# Reading an antibody interface on a NIPSNAP protein

The surface this antibody covers on a Bradyrhizobium NIPSNAP protein is part helix and part beta strand, with a mixture of nonpolar, polar and charged side chains. The structures here are computed, and every outcome comes from a predicted ranking rather than a measured affinity.

Target sequence: MAIVQFTRFKSDKPEEMIKTAKQAKAIFEKHGAEFLRLSRFHTGMWAGEFLISTRYSSWEVYGKVQEALAKDEAFTKLYANTATFAELKGRNIAVGIDL

Starting antibody Fv: VH: EVQLVQSGAEVKKPGSSVKVSCKASGGSFNDYIYSWVRQAPGQGLEWMGVIYPIYGTTNYAQKFQGRVTITADESTSTAYMELSSLRSEDTAVYYCARSESEFLPLLYWGQGTLVTVSS VL: NFMLTQPHSVSESPGKTVTISCTRSSGVIFPQYLQWYQQRPGSAPTTVIYEAFFRPSGVPDRFSGSIDSSSNSASLTISGLKTEDEADYYCQSLDDSKKYAVFGGGTKLTVL

Modelled complex:
């Protein structure tokens, strides 16, 4: 059962968001996330906001990645730096439903 | 604009129960989660529990398990906390607070309800 | 379970910088579950830092948060200290199951 975490950021510095997302992608995937993707909402009440999507093959993998991130100094520094140019707007977890 | 308005102060005797209400405005009631936090005089903040109104599920701090009941009524946009078997050490200000998810902070707090337990 | 330990009190002069620590007794601090609240006397708490590093709208940028993984601690730093910053400050996190919140013991900040 796949797990997807969605994190929304507001920022007027898209180049910094892209640089950050590239580094985050390497870190998340190194620790076992299936992928990290960056999107930007084109329409709706969140238009212009950035969306970080991370996918995990199971709750167990999700838990292991989260523990690894908490101990990863590069990630901690990257996340702290994100707070200097972006506003965290929300975070949600979706659980995949097989069709 | 979000507003959490709590019921008024109460004086209770040991062994009785108290039920504090927290009426929410701003947004759809079931879109949020509601937490209860208390503060004894001169003491720090103590988390009591949370309700997810959309699912009707609750989590309670171990210390209060068996004595606390947190409920919600969507039709009146009101969360409730009931604490039974009151003791003098339950004298505190009781706060409700609202957040969008368990990952986010308690951004909006009620004004607090003083509950005094004395014989 | 775990505890979040804060100094009981700190004091500093207007215009200076103060740092309040929050140390987790077991497990690790997850930045995404680490909050800081300010409580002025007679008032409900308000959020000044969430997810260890982020400020809510309206909180001055002289408030900042940090993590020190080696000591398993978070810190709240207030620069350019003002008399209105005099308050109690609480850190808060979640237990390992992510179901239960835990508050630190609180720190009384005095601005002299």
């Amino acid at each position: 059962m796949a797990i997807v975490q969605f994190t929304r950021f507001k920022s007027d510095k898209p180049e910094e968001m892209i640089k950050t997302a590239k580094q985050a992608k390497a870190i998340f995937e190194k620790h076992g996330a299936e992928f990290l993707r960056l999107s930007r909402f084109h329409t709706g009440m969140w238009a212009g906001e950035f969306l970080i999507s991370t996918r995990y093959s199971s709750w167990e993998v999700y838990g292991k990645v989260q523990e690894a991130l908490a101990k990863d100094e590069a990630f901690t520094k990257l996340y702290a730096n994100t707070a200097t140019f972006a506003e965290l707007k929300g975070r949600n977890i979706a659980v995949g439903i097989d069709l | 604009e979000v507003q959490l308005v709590q019921s008024g102060a109460e004086v209770k005797k040991p062994g009785s129960s108290v039920k504090v209400s927290c009426k929410a405005s701003g947004g759809s009631f079931n879109d949020y989660i509601y937490s209860w936090v208390r503060q004894a005089p001169g003491q720090g903040l103590e988390w009591m529990g949370v309700i997810y109104p959309i699912y009707g599920t609750t989590n309670y701090a171990q210390k209060f398990q068996g004595r606390v009941t947190i409920t919600a009524d969507e039709s009146t946009s009101t969360a409730y906390m009931e604490l039974s078997s009151l003791r003098s050490e339950d004298t505190a200000v009781y706060y409700c607070a609202r957040s969008e998810s368990e990952f986010l902070p308690l951004l909006y707090w009620g004004q607090g309800t003083l509950v005094t337990v004395s014989s | 379970n775990f505890m979040l330990t804060q100094p009981h009190s700190v004091s500093e002069s207007p215009g200076k910088t103060v740092t309040i620590s929050c140390t987790r007794s077991s497990g690790v601090i997850f930045p995404q579950y680490l909050q800081w609240y300010q409580q002025r006397p007679g008032s409900a708490p308000t959020t000044v830092i969430y997810e260890a590093f982020f400020r809510p709208s309206g909180v001055p940028d002289r408030f900042s948060g940090s993590i020190d993984s080696s000591s398993n601690s978070a810190s709240l730093t207030i620069s350019g200290l003002k008399t209105e910053d005099e308050a109690d400050y609480y850190c808060q996190s979640l237990d390992d199951s992510k179901k239960y919140a835990v508050f630190g013991g609180g720190t009384k900040l005095t601005v002299l």

Binder residues carry H: for the heavy chain or L: for the light chain, and target residues have no prefix. Numbering is sequential along each chain. Each mutant is compared with its parent, the best design so far.

## H:S101D/H:F103Y/L:V28K

Problem: Would these mutations leave the antibody binding any differently from the starting design?

Solution: Yes, more strongly in the prediction, and this mutant becomes the parent. In CDR-H3, H:Tyr103 keeps phenylalanine's contact with Arg91, gives up Ile93 and adds hydrogen bonds to Gln5, Tyr62 and Gln66. H:Asp101 only grazes Arg91, as serine does, while L:Lys28 in CDR-L1 stays against Ala70. The hydrogen bonds are a tempting explanation, but this mutant cannot separate the three mutations.

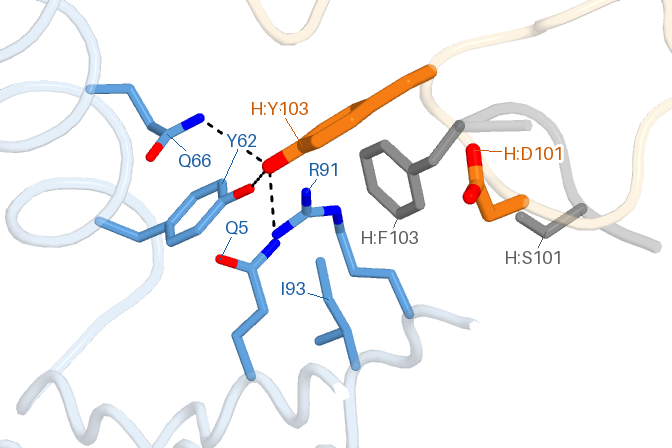
H:F103Y and H:S101D beside Gln5, Tyr62, Gln66 and Arg91, with old side chains gray, new ones orange and target residues blue. Here and below, any dashes link polar atoms that lie close in one sampled model; the description keeps to bonds found in a majority of the models.

## H:E102D/L:E51G/L:F53L

Problem: How would this trio change the interaction?

Solution: It would likely weaken it greatly, so the parent stays. In CDR-L2, L:Glu51 forms a salt bridge with Arg91, hydrogen-bonds to Tyr79 and touches Leu88. Glycine manages only a backbone hydrogen bond to Tyr79. L:Leu53 still covers Tyr79 and Ala80, and H:Asp102 gains hydrogen bonds to the target's backbone, making the missing L:Glu51 a plausible cause.

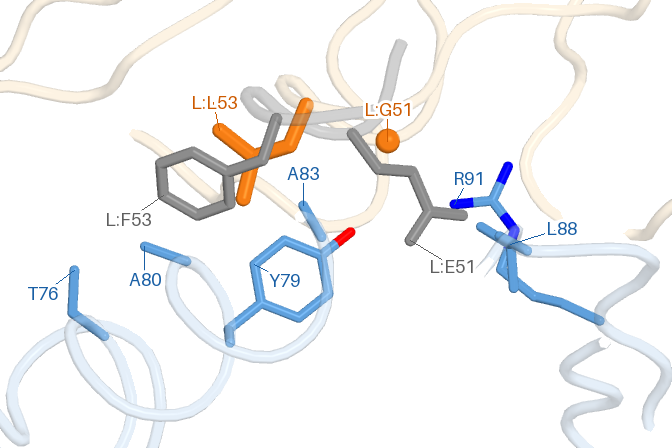
L:F53L and L:E51G near Tyr79, Ala80, Leu88 and Arg91.

## L:F30I

Problem: Predict the consequence of L:F30I for target engagement.

Solution: Probably weaker engagement, and the mutation is dropped. L:Phe30 in CDR-L1 lies across the helical residues Leu69, Ala70 and Phe75, whereas isoleucine reaches only Ala70. Being hydrophobic seems insufficient without the ring's reach.

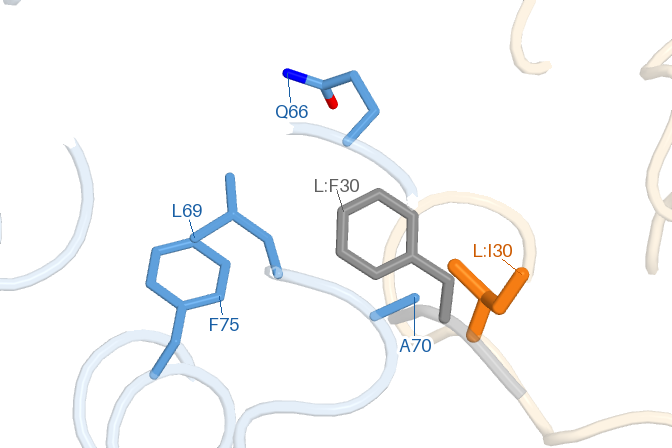
L:F30I beside Leu69, Ala70 and Phe75.

## L:P31S

Problem: Verdict on L:P31S?

Solution: Predicted to be beneficial, and carried forward. Proline skims Thr76 and Tyr79, and serine just as lightly skims Phe75 and Tyr79. Its neighbor L:Gln32, however, now rests on Phe75. Removing proline's backbone constraint may let CDR-L1 settle against the helix.

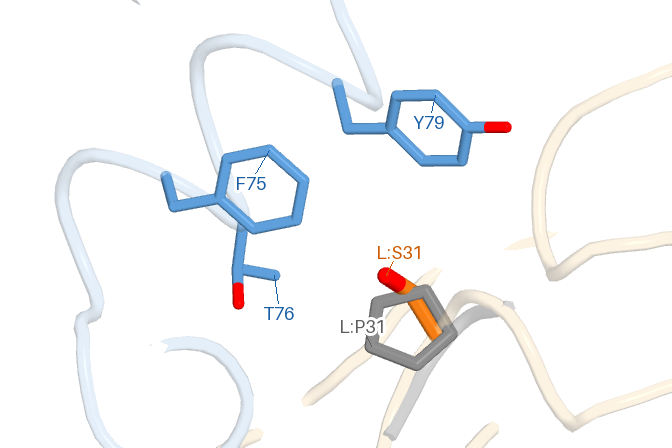
L:P31S near Phe75, Thr76 and Tyr79.

## L:E51W/L:F53W

Problem: In which direction do these tryptophans shift affinity?

Solution: Downward; affinity likely drops sharply, and the parent stands. The mutant has no reliable modelled pose, so its contacts are unknown. Tryptophan cannot replace L:Glu51's salt bridge to Arg91, and two bulky rings may crowd Tyr79.

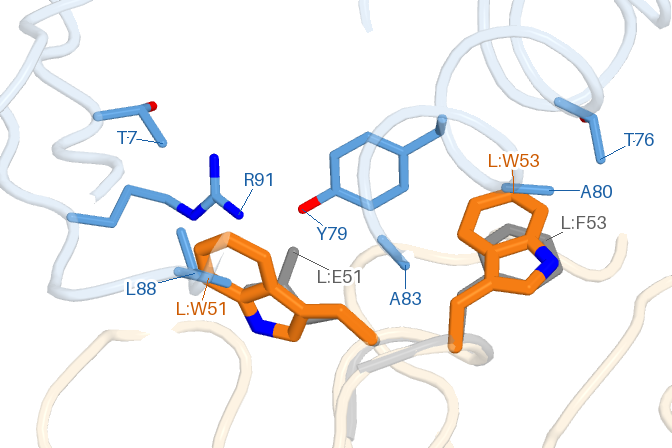
L:E51W/L:F53W laid onto the parent's pose near Tyr79, Ala80, Leu88 and Arg91.

## L:K28V/L:Y50L

Problem: Is this pair bad news for binding?

Solution: No, good news: predicted binding rises, giving a new parent. L:Val28, the starting residue, touches Ala70 and Lys71 just as lysine does in the parent. Framework residue L:Tyr50 leans on Leu88 and hydrogen-bonds to its backbone, while leucine hardly reaches it. Nearby, L:Phe54 gains Ala86. These contacts do not clearly explain the improvement.

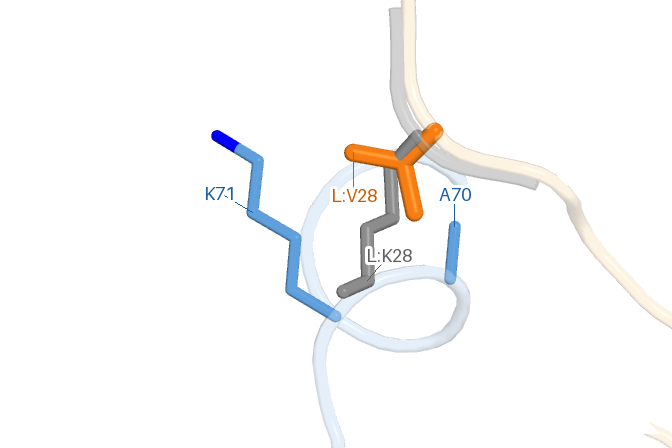
L:K28V beside Ala70 and Lys71.

## H:E102D/L:S31R/L:Y33D

Problem: Would this mutant bind any differently from the parent?

Solution: Yes, far more weakly by prediction, so it is set aside. L:Arg31 makes contacts that serine lacks, including hydrogen bonds to Thr76 and the Leu69 backbone. But L:Asp33 loses tyrosine's hydrogen bond to Gln66, H:Asp102 eases off Ile93, and L:Phe30 leaves Leu69 and Phe75. The new contacts apparently cannot repay the disruption.

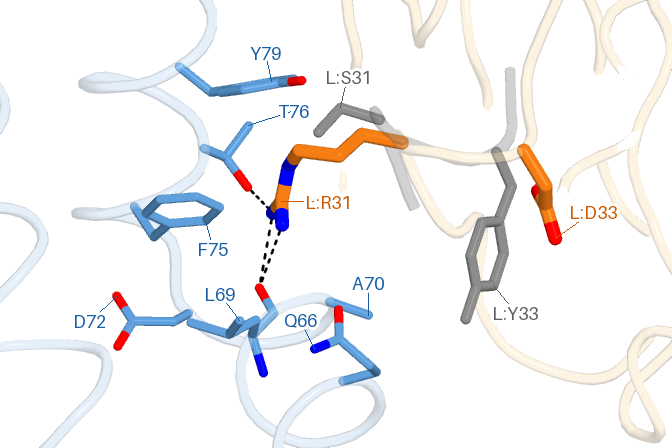
L:S31R and L:Y33D near Gln66, Leu69, Phe75, Thr76 and Tyr79.

## H:Y103F

Problem: How would H:Y103F change the interaction?

Solution: It likely wouldn't, and the parent keeps tyrosine. Removing the hydroxyl erases the hydrogen bonds to Gln5, Tyr62 and Gln66, while the ring stays on Arg91. Those bonds therefore seem to add little here, perhaps because they merely replace bonds to water.

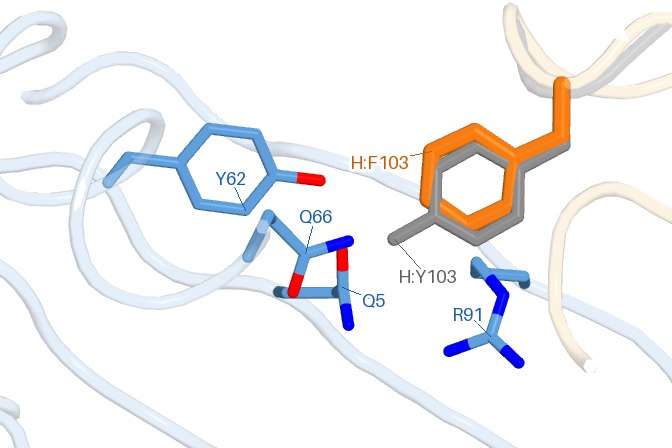
H:Y103F beside Gln5, Tyr62, Gln66 and Arg91.

## L:F30M/L:E51I

Problem: What does this pair mean for target engagement?

Solution: Probably much weaker engagement, so neither mutation is kept. L:Ile51 still touches Tyr79, Leu88 and Arg91, but can form neither glutamate's hydrogen bond nor its salt bridge. L:Met30 trades Leu69 and Phe75 for Glu67. Either loss could matter, and a new salt bridge from H:Asp101 to Arg91 does not rescue the mutant.

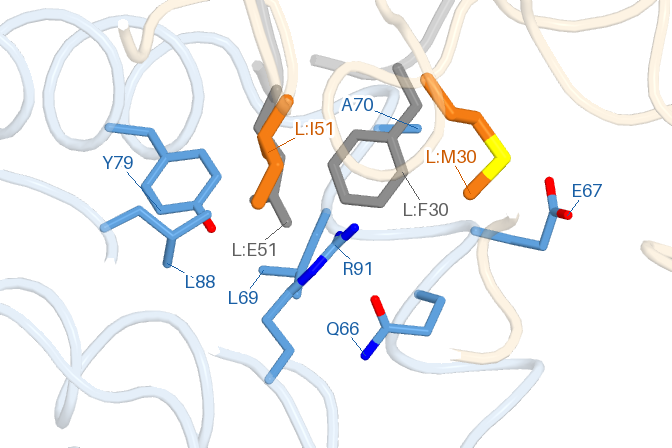
L:E51I and L:F30M near Leu69, Ala70, Tyr79, Leu88 and Arg91.

## H:E100D/H:Y103F

Problem: Verdict on these CDR-H3 mutations?

Solution: Neutral in the prediction, leaving the parent in place. Either acid at H:100 only brushes Arg91 and Asn92. H:Phe103 again forfeits tyrosine's hydrogen bonds, and L:Tyr33 loses its own to Gln66, suggesting that this polar patch is forgiving.

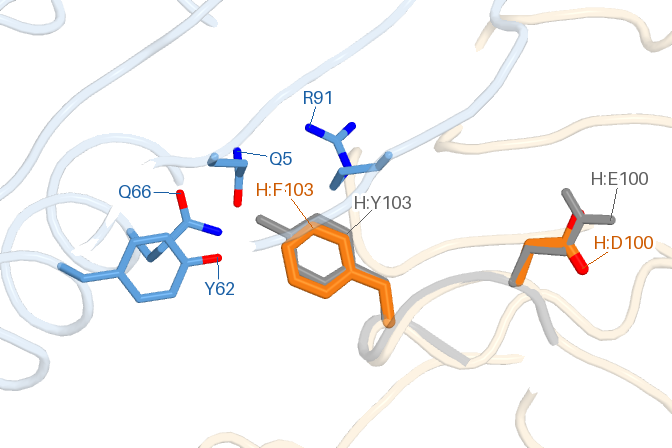
H:Y103F and H:E100D with Gln5, Tyr62, Gln66 and Arg91.

## L:F53Y

Problem: Which way does L:F53Y shift affinity?

Solution: Downward; affinity likely drops, so phenylalanine stays. Both rings sit on Tyr79 and Ala80, although L:Gln32 loses Phe75 in the mutant. The local contacts offer no explanation, but a polar hydroxyl may be awkward on this largely nonpolar helix face.

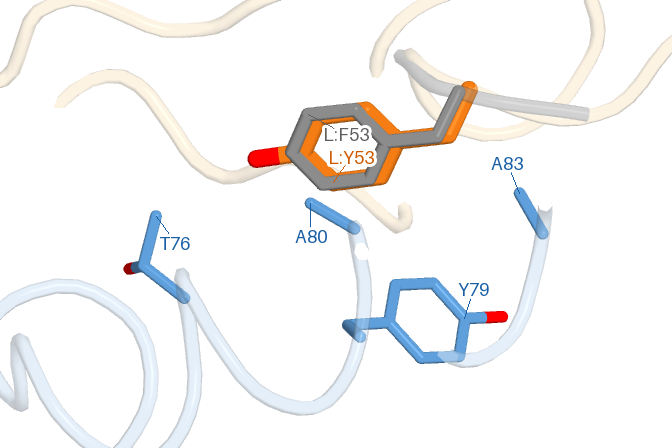
L:F53Y beside Thr76, Tyr79, Ala80 and Ala83.

## H:D101E

Problem: Is H:D101E bad news for binding?

Solution: No, the prediction is neutral, and the parent is unchanged. Both acids rest against Arg91, so there appears to be room for the longer one. L:Tyr33's hydrogen bond to Gln66 again disappears without evident cost.

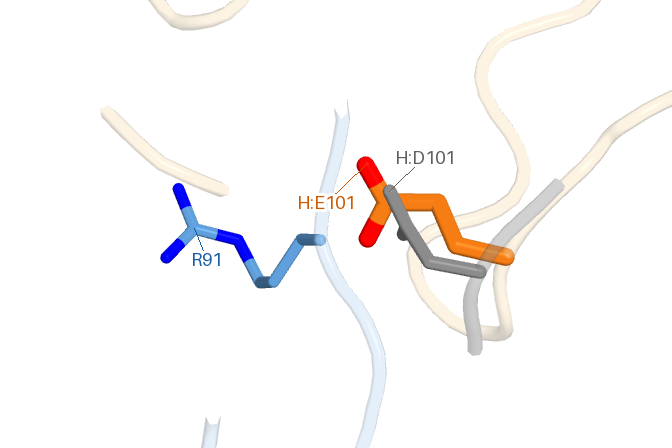
H:D101E beside Arg91.

## H:D101E/L:F53R

Problem: Would this pair leave the antibody binding any differently?

Solution: Yes, it is expected to bind far more weakly and is not kept. The placement of the antibody is too uncertain to read contacts. Since H:D101E alone is neutral, suspicion falls on L:Arg53, which puts a charge where phenylalanine covers Tyr79 and Ala80.

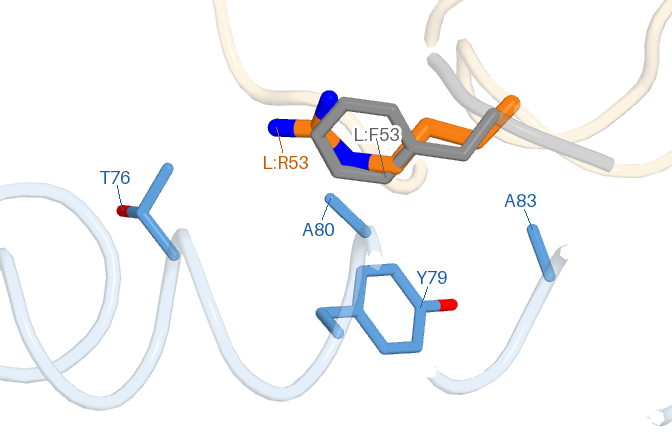
L:F53R with Thr76, Tyr79, Ala80 and Ala83.

## L:V28K/L:F30D/L:F54W

Problem: How would these light-chain mutations change the interaction?

Solution: They would likely weaken it severely, so the parent remains. L:Lys28 keeps valine's contacts. L:Trp54 in CDR-L2 keeps phenylalanine's, adding Glu87 and a hydrogen bond to Tyr79. L:Asp30, however, loses Leu69 and Phe75. A charge facing that hydrophobic patch probably hurts, though the other mutations may share the blame.

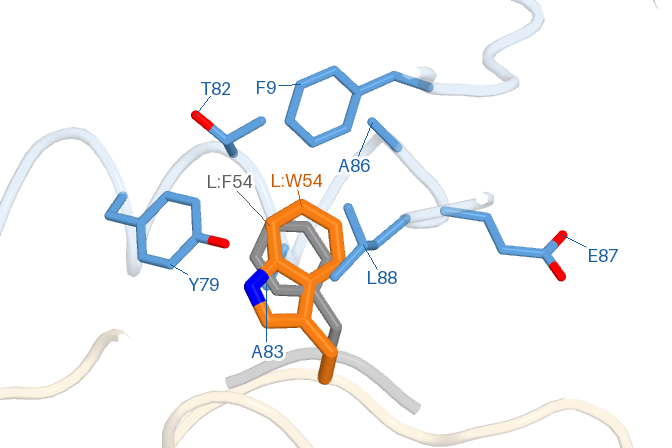
L:F54W among Phe9, Tyr79, Ala83, Glu87 and Leu88.

## L:F53V/L:R55Y

Problem: Predict the consequence of this CDR-L2 pair for engagement.

Solution: Probably much weaker engagement, and both are dropped. L:Val53 retains Tyr79 and Ala80 and adds Ala83. L:Tyr55 loses arginine's faint contact with Glu87, and L:Phe54 slips off Ala86. These modest shifts hardly explain so large a drop, though valine may be a poor substitute for a flat ring.

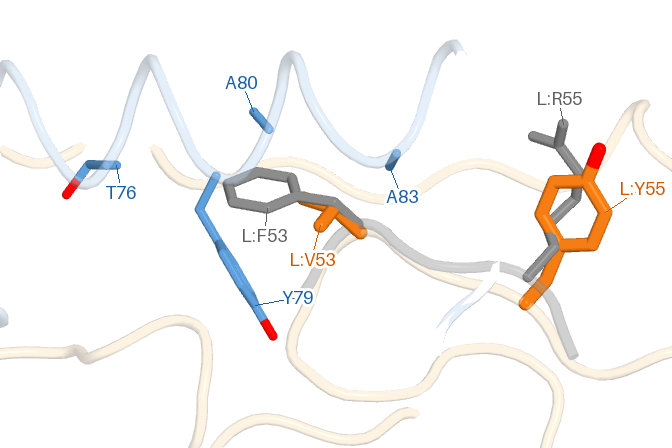
L:F53V/L:R55Y with Thr76, Tyr79, Ala80 and Ala83.

## L:F30E

Problem: Verdict on L:F30E?

Solution: Predicted to be detrimental, so the parent stays. Like isoleucine, glutamate holds Ala70 but loses Leu69 and Phe75. L:Gln32 also leaves Phe75, and hydrogen bonds to Gln66 vanish. The common thread at L:30 appears to be lost hydrophobic coverage.

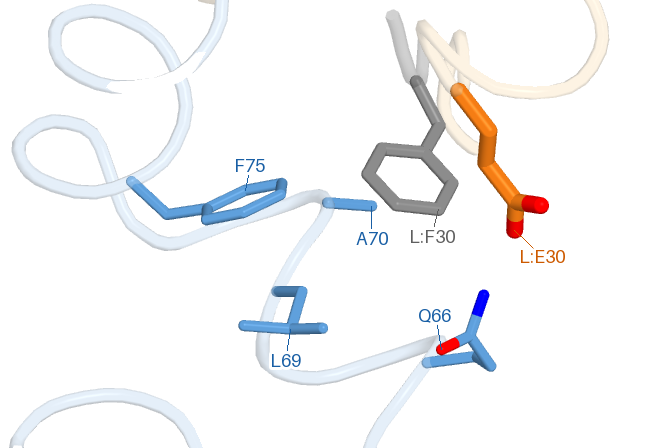
L:F30E beside Gln66, Leu69, Ala70 and Phe75.

## H:S101D/H:F103Y/L:P31S/L:Y50L

The best design overall is the parent produced by L:K28V/L:Y50L. It carries these four net mutations, ranks far above the start and has a confidently predicted interface.

Final sequence: VH: EVQLVQSGAEVKKPGSSVKVSCKASGGSFNDYIYSWVRQAPGQGLEWMGVIYPIYGTTNYAQKFQGRVTITADESTSTAYMELSSLRSEDTAVYYCARSEDEYLPLLYWGQGTLVTVSS VL: NFMLTQPHSVSESPGKTVTISCTRSSGVIFSQYLQWYQQRPGSAPTTVILEAFFRPSGVPDRFSGSIDSSSNSASLTISGLKTEDEADYYCQSLDDSKKYAVFGGGTKLTVL

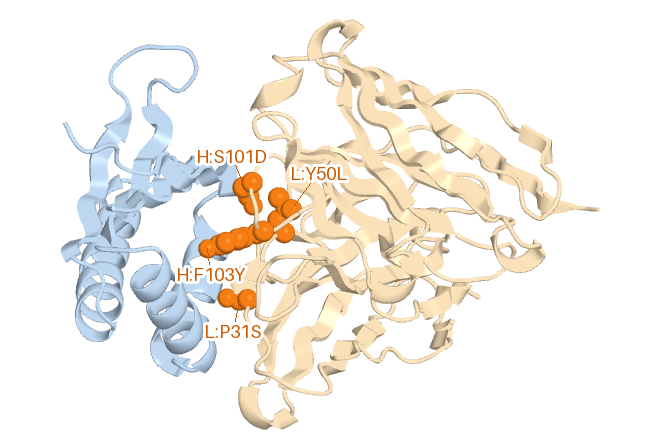
The final complex, with the target pale blue, the binder pale orange and side chains that differ from the start as orange spheres.

## What this target wants

The predictions favor phenylalanines against the helical surface: L:Phe30 on Leu69, Ala70 and Phe75, and L:Phe53 on Tyr79 and Ala80. They also favor glutamate at L:51, pairing with Arg91 and Tyr79, and retain L:Phe54 on the broad patch around Phe9, Ala83 and Leu88, although neither position is tested alone. Serine is preferred to proline at L:31.

CDR-H3 looks more tolerant, accepting either acid at H:101 and either tyrosine or phenylalanine at H:103 beside Arg91.

The predictions argue against aliphatic or acidic residues at L:30, polar or smaller ones at L:53, and removing the charge at L:51. Extra hydrogen bonds elsewhere do not appear to make up for those losses.